Binding the loops of an archaeal ferredoxin

A site built mostly from loops offers exposed backbone groups that need hydrogen-bond partners, mixed with nonpolar side chains that favor burial. An antibody must serve both at once. Here the site belongs to a ferredoxin from Candidatus Pacearchaeota, and the binder is an antibody Fv. All structures and binding outcomes below come from computation, not experiment.

Target sequence: MAKVKVGDNSLEVSDGDSLKESCESLGVLFACEEGVCGTCEVKVLSGGNNLTPPTDAEKTFGVDIKGGKRLACQCCLKKGNVDLEYNPYG

Starting design: VH: EVKLVESGGGLVQPGGSRKLSCAASGFTFSDYFMAWVRQAPGKGPEWVAFIRPNGNYAYYADTVTGRFTISRENAKNTLYLEMSSLRSEDTAMYYCARNLLKGGKFIAFAYWGQGTSVTVSS VL: DVVMTQTPLSLPVSLGDQASISCRSSQSFPNKYALMFLHWYLQKPGQSPKLLIYKLSERFSGVPDRFSGSGSGTDFTLKISRVEAEDLGVYFCSQFVKMPITFGGGTKLEIK

Folding the sequences together gives this model.
């Protein structure tokens, strides 16, 4: 029912699912899996209100949340769709 | 031009301690991940640690976890490596390195200093 | 840990030869984003390593166009179309698809 899109590719997921498995299937890298290296950082193009709120870990690490950035390992998709952009050099 | 100058190496006995410094210039130090990479004679490089631009998180190779501490003083443009409980296998040239890009993602060791040698021997 | 295995360990060449250096990873680079974290370094005699190629195939600043990188999956290659004296030294591949960051053991490019 819910859908995660990264670039031109998408995957159907269940409501409440973590973004880790879906984003990894869509090509997002999770080198450290705890966010300290930033490899899972994505830009939210649309559907940000469908994600769980920013975590303390994201705020402490200095993720540019106001610029629409999130750490995919810290997010769940509550319901609906989210459209993400992934640029590991961006 | 980016310049990294390491210091603080030398001969140390097993179990001893040493603090390395890296003086940085030619770029906005606080914008970049910084790292330590070491190289034993005749071997490939080994990543030791890196630290985020603001210094709030550091990550370590398993071989040094609990014994080494990476830190930075952004006001002084200086990166540090505190080493304790040194072993013979820590003998290496120690390099300071800067990340390729600004920001919160480590990518590559784009700039390296000339290194400072640490020798752990009885 | 992702192990990076380089072959050959030593590559004797004459100046002007084409050289080809292999790097194989113990885990696959599964997509285009992973390939962005396959890099090559050159360490000339008596010097520190220097970034040569990043993103699999992009030459770093000042690197001549005789250097090229390629590969996919687990197999990666650095080619030098015409070896010059300044190219001599030890070449290392590296990855950061998974923590910890790891390097190959090196390939020494040397004169026959």
């Amino acid at each position: 029912m819910a859908k995660v899109k990264v670039g031109d590719n998408s995957l159907e997921v269940s409501d409440g699912d973590s973004l880790k498995e879906s984003c990894e299937s869509l090509g997002v890298l999770f080198a450290c899996e705890e966010g300290v290296c930033g490899t899972c950082e994505v830009k939210v193009l649309s559907g940000g209100n469908n994600l769980t709120p920013p975590t303390d870990a994201e705020k402490t690490f200095g993720v540019d949340i106001k610029g629409g950035k999130r750490l995919a390992c810290q997010c769940c998709l509550k319901k609906g769709n989210v459209d993400l952009e992934y640029n590991p050099y961006g | 031009e980016v310049k990294l100058v390491e210091s603080g190496g030398g001969l140390v006995q097993p179990g001893g301690s040493r603090k390395l410094s890296c003086a940085a210039s030619g770029f906005t130090f606080s914008d970049y991940f910084m790292a330590w990479v070491r190289q034993a004679p005749g071997k490939g490089p080994e990543w030791v640690a890196f630290i985020r631009p603001n210094g709030n998180y550091a990550y370590y190779a398993d071989t040094v976890t609990g014994r080494f501490t990476i830190s930075r003083e952004n006001a002084k443009n200086t990166l540090y490596l505190e080493m304790s409980s040194l072993r013979s296998e820590d003998t290496a040239m120690y390099y300071c390195a800067r990340n390729l890009l600004k920001g919160g993602k480590f990518i590559a060791f784009a700039y390296w200093g000339q290194g400072t040698s640490v020798t752990v021997s009885s | 840990d992702v192990v990076m295995t380089q072959t050959p360990l030593s590559l004797p060449v004459s100046l002007g030869d084409q050289a080809s250096i292999s790097c194989r990873s113990s885990q696959s680079f599964p997509n285009k984003y992973a390939l962005m974290f396959l890099h090559w370094y050159l360490q000339k005699p008596g010097q520190s390593p220097k970034l040569l190629i990043y993103k699999l195939s992009e030459r770093f600043s000042g690197v001549p166009d005789r250097f090229s990188g390629s590969g996919s999956g687990t197999d990666f290659t650095l080619k030098i179309s015409r070896v010059e004296a300044e190219d001599l030294g030890v070449y290392f591949c590296s990855q950061f698809v998974k923590m910890p960051i790891t390097f190959g053991g090196g390939t020494k490019l040397e004169i026959k």

Heavy-chain residues carry the prefix H:, light-chain residues L:, and target residues none. Numbering is sequential along each chain. The starting design is the first running best.

In trial 1, once H:K105R is introduced, the predicted interaction persists essentially unaltered. The CDR-H3 lysine lies against G38, forms a salt bridge with E41 and hydrogen-bonds to the N87 backbone. Arginine gives these up and rests on P88, so that salt bridge appears dispensable here. Lysine stays.

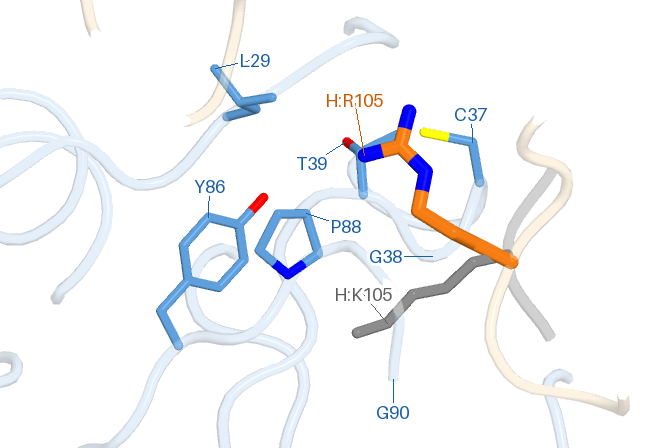
H:K105R near G38 and P88, with the old side chain gray, the new one orange and target residues blue. Throughout, dashed lines are the polar contacts of just the one model drawn; the discussion ignores those that don't recur across predictions.

In trial 2, the variant with H:R52F, H:Y57E, H:G104L and L:F37W should bind less tightly than the running best. Originally H:R52 hydrogen-bonds to the F61 backbone, H:Y57 covers V36 and T60, H:G104 grazes C37 and G38, and L:F37 meets L29 and P88. The variant cannot be placed reliably. Added bulk or a charge beside V36 may be responsible, and the set is dropped.

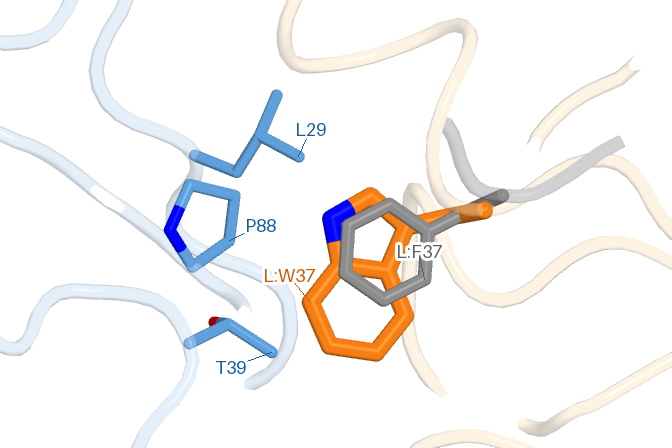
L:F37W with L29, T39 and P88.

Engineered into the running best in trial 3, H:F50H, H:F106T, L:K55H and L:F96H loosen predicted binding and are discarded. The original phenylalanines all contact C37, H:F106 through its backbone, while L:K55 lies against Y89. No dependable complex emerges, perhaps because the surroundings of C37 become too polar.

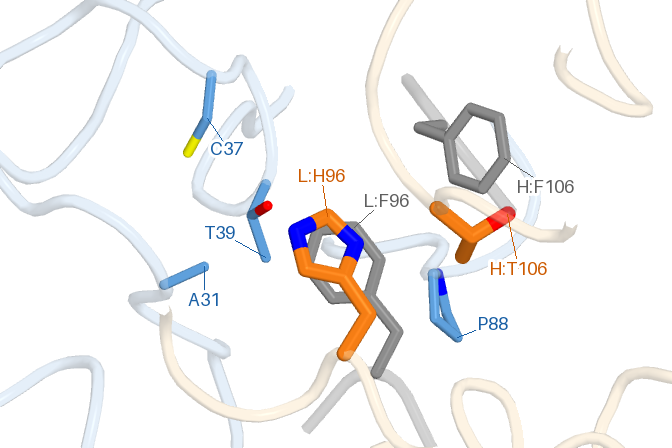
L:F96H and H:F106T with A31, C37, T39 and P88.

Once L:M36Y is introduced in trial 4, the predicted interaction weakens sharply. This CDR-L1 methionine touches P88 and Y89 and hydrogen-bonds to Y89 through its backbone. Tyrosine leaves the binding geometry uncertain, suggesting that a rigid ring does not fit here. Methionine remains.

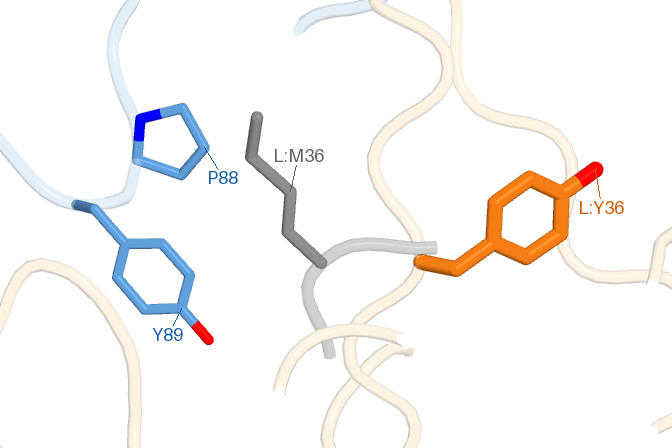
L:M36Y beside P88 and Y89, overlaid on the earlier design's pose.

In trial 5, the variant with H:L101F, H:K105R, L:F37L and L:F96L should bind far less tightly and is rejected. It alters contacts with Y89, E41, the L29/P88 patch and A31/C37, respectively, and has no reliable placement. Since arginine alone is tolerated, suspicion falls on the reshaped nonpolar side chains.

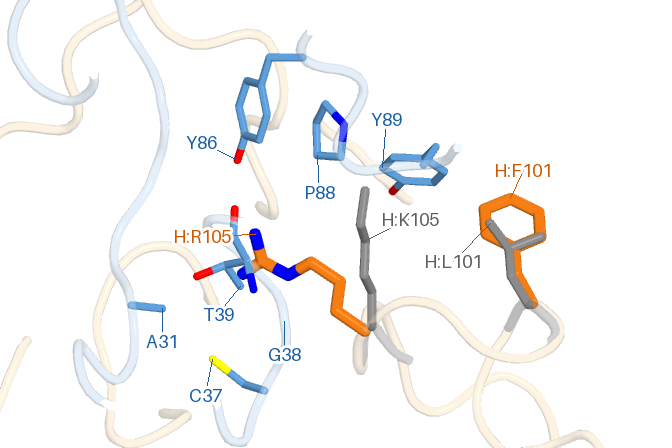
H:K105R and H:L101F near G38, P88 and Y89, overlaid on the earlier design's pose.

Tested alone in trial 6, L:F37L loosens predicted binding and is not kept. Phenylalanine spans L29 and P88, whereas leucine yields no trustworthy complex. Leucine is also hydrophobic, so the position probably needs reach or a particular shape as well.

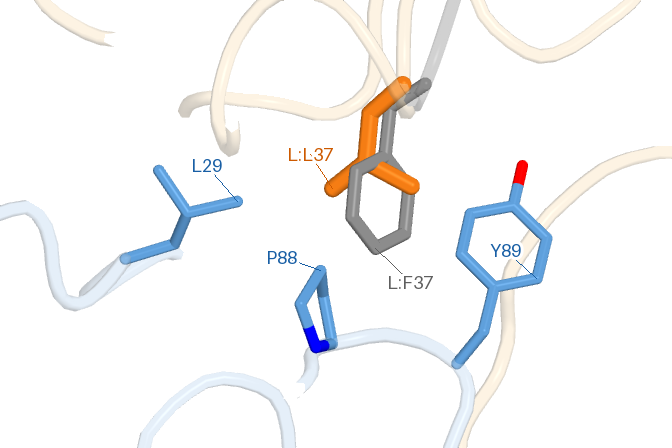
L:F37L with L29, P88 and Y89.

Once H:Y57F is introduced in trial 7, the predicted interaction strengthens. This CDR-H2 ring loses its hydroxyl and moves from V36 and T60 to the helical pair T60 and F61. A wholly nonpolar ring plausibly suits the aromatic F61, although H:K105 loses touch with G38 and L:F96 with C37. This becomes the running best.

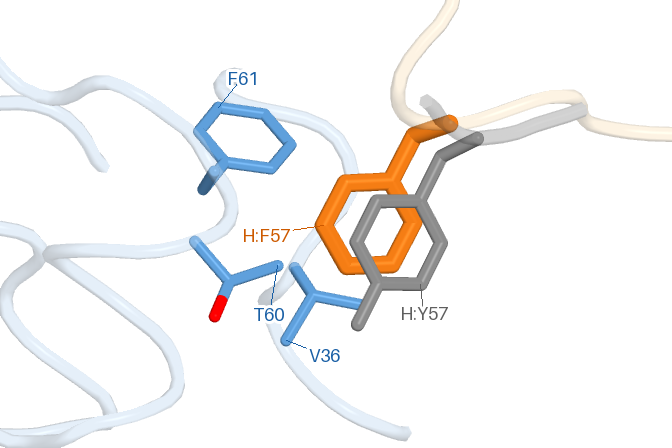
H:Y57F with V36, T60 and F61.

In trial 8, the H:L101I variant should bind less tightly than the running best. Both isomers lie against Y89 from CDR-H3, and H:F57 even picks up V36, so the contacts do not explain the loss. The replacement is set aside.

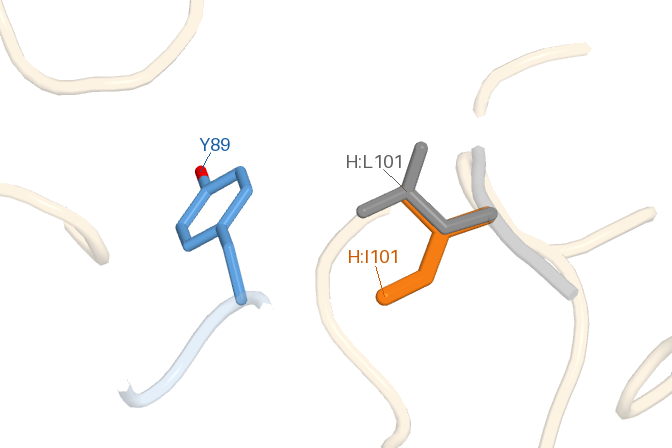
H:L101I beside Y89.

Engineered together in trial 9, H:L101I, L:M36S, L:F37M and L:E58D tighten predicted binding, and all are carried forward. H:I101 still meets Y89. L:S36 gives up P88 but keeps its contact and backbone hydrogen bond with Y89. L:M37 spans L29 and P88, perhaps because its long, flexible chain reaches where leucine cannot. Neither residue at L:58 steadily touches the target. No single replacement earns the credit, but an isoleucine that is unfavorable alone can evidently belong to a favorable combination.

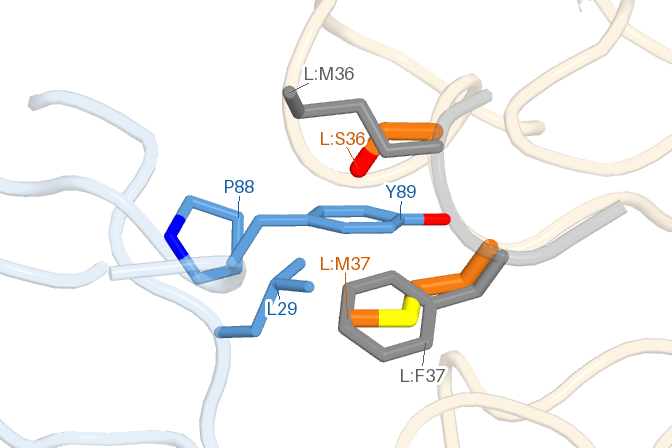
L:M36S and L:F37M with L29, P88 and Y89.

In trial 10, once H:N56Y, H:K105S, L:N31A and L:A34L are introduced, the predicted interaction weakens greatly. Beforehand, H:N56 hydrogen-bonds to the T60 backbone, H:K105 engages E41, N87, P88 and G90, L:N31 touches G27, and L:A34 brushes L29. The variant finds no convincing placement and is dropped. Lost polar partners and crowding near L29 are both possible causes.

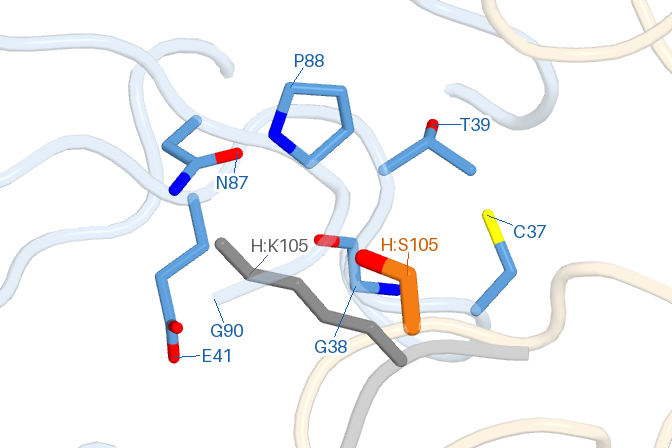
H:K105S with E41, N87, P88 and G90.

In trial 11, the variant with H:R52A and H:I107Y should bind far less tightly and is not retained. Alanine cannot make arginine's hydrogen bond to F61, and tyrosine puts a large ring where isoleucine meets Y89. With the complex too uncertain to interpret, either change could contribute.

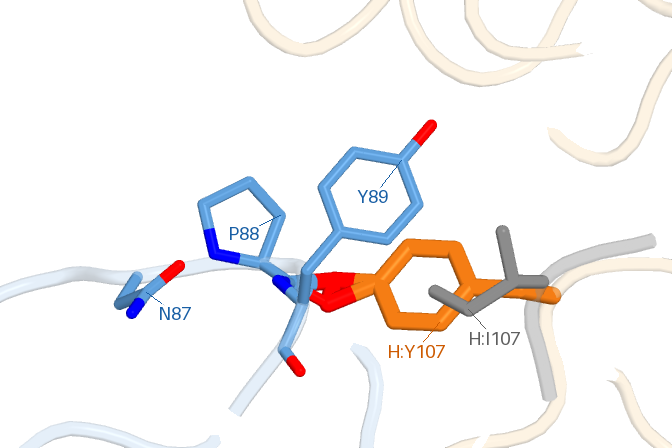
H:I107Y with N87, P88 and Y89.

Engineered into the running best in trial 12, L:Y54F preserves predicted binding. This framework position lies against Y89 with either ring, so the hydroxyl seems to add little. The running best is unchanged.

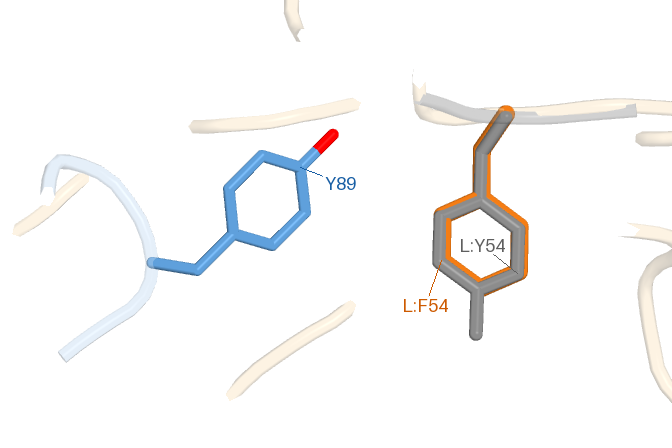
L:Y54F beside Y89.

Once H:F33Y and L:Y54F are introduced in trial 13, the predicted interaction strengthens, and both are kept. L:F54 again meets Y89. In CDR-H1, H:F33 has no lasting target contact, whereas H:Y33 just reaches C37, and H:K105 gains a hydrogen bond to the E41 backbone. Because L:Y54F alone is neutral, the gain points to H:F33Y, possibly acting indirectly or together with its partner.

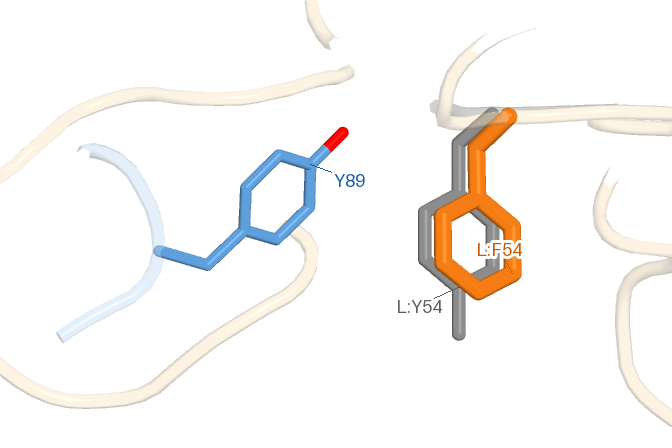
L:Y54F with Y89.

In trial 14, the H:R52S variant should bind about as well as the running best. Serine abandons F61, and the backbone hydrogen bonds from H:N56 to F61 and H:K105 to E41 disappear. Meanwhile H:Y33 bonds to the C37 backbone and H:L100 reaches Y89, which may compensate. Arginine stays, but its dispensability suggests that H:I107Y is the likelier problem in trial 11.

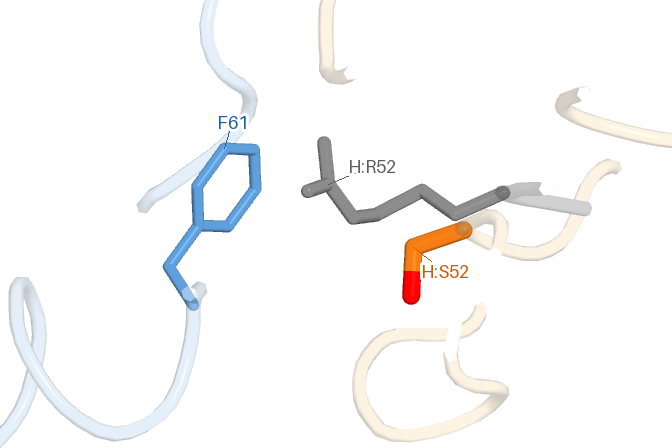
H:R52S beside F61.

Engineered into the running best in trial 15, L:I101P preserves predicted binding and is not adopted. Neither residue at this CDR-L3 position holds a target contact. Elsewhere L:M37 gains contact with L29, while H:K105 leaves G90 and L:M99 stops resting on A31, shifts that seem to balance.

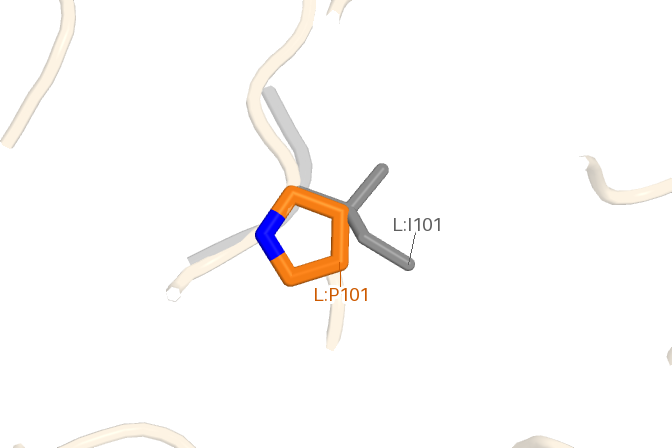
L:I101P, with no target residue close enough to be drawn.

Once H:F57A and L:K55W are introduced in trial 16, the predicted interaction weakens greatly. Alanine touches V36 instead of T60 and F61, while tryptophan, like lysine, meets Y89. H:Y33 gains hydrogen bonds to the V36 and C37 backbone, but H:N56 loses its bond to F61 and H:Y59 its bond to V36. Removing the ring from the helix is a plausible cause, though tryptophan may share the blame. Both are discarded.

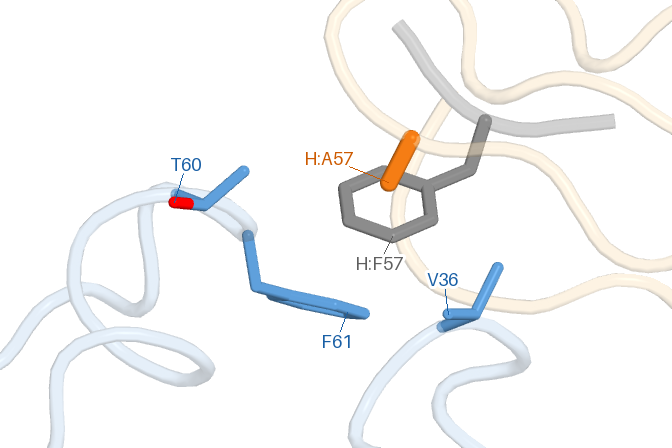
H:F57A with V36, T60 and F61.

In trial 17, the variant with H:R52A, H:I101F, H:K105L and L:S36P should bind far less tightly and is rejected. The original residues engage F61, E41 and the stretch from N87 to G90, but the variant has no reliable placement. Leucine cannot replace lysine's hydrogen bonds, proline lacks a backbone NH, and phenylalanine may crowd Y89, so several causes are possible.

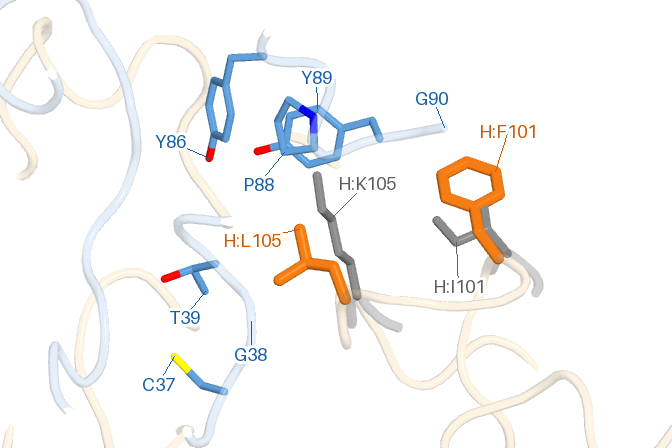
H:K105L and H:I101F near G38, P88, Y89 and G90.

The overall best is the design from trial 13, carrying H:F33Y, H:Y57F, H:L101I, L:M36S, L:F37M, L:Y54F and L:E58D. Its interface is modelled with confidence, and it is predicted to bind far better than the start.

Final design: VH: EVKLVESGGGLVQPGGSRKLSCAASGFTFSDYYMAWVRQAPGKGPEWVAFIRPNGNFAYYADTVTGRFTISRENAKNTLYLEMSSLRSEDTAMYYCARNLIKGGKFIAFAYWGQGTSVTVSS VL: DVVMTQTPLSLPVSLGDQASISCRSSQSFPNKYALSMLHWYLQKPGQSPKLLIFKLSDRFSGVPDRFSGSGSGTDFTLKISRVEAEDLGVYFCSQFVKMPITFGGGTKLEIK

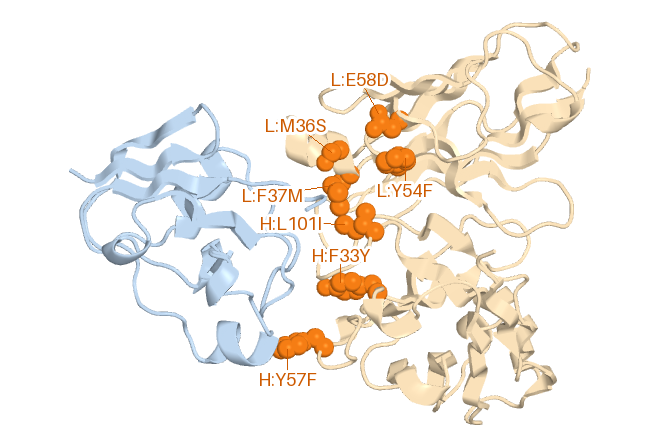
The final complex, with the target pale blue, the binder pale orange and side chains that differ from the start as orange spheres.

The predictions favor a close enclosure of Y89, with aliphatic side chains at H:101 and H:107, a ring at L:54, lysine at L:55, and serine or methionine at L:36. The neighboring L29/P88 patch takes L:Y33 and a phenylalanine or methionine at L:37. At T60 and F61, they favor phenylalanine at H:57, with H:N56 bonding to the backbone.

Other backbone groups find partners in H:Y59 at V36, H:K105 at E41 and N87, L:K98 at F30 and L:M99 at A31, and L:K98 also pairs with E24. Tyrosine is favored at H:33, and a long, basic side chain appears suitable at H:105, while H:52 tolerates serine.

The predictions argue against tyrosine at L:36 and leucine at L:37. More tentatively, since these changes come only in combinations, they disfavor new large rings around Y89, replacing the phenylalanines near C37 with polar residues, and removing the ring at H:57.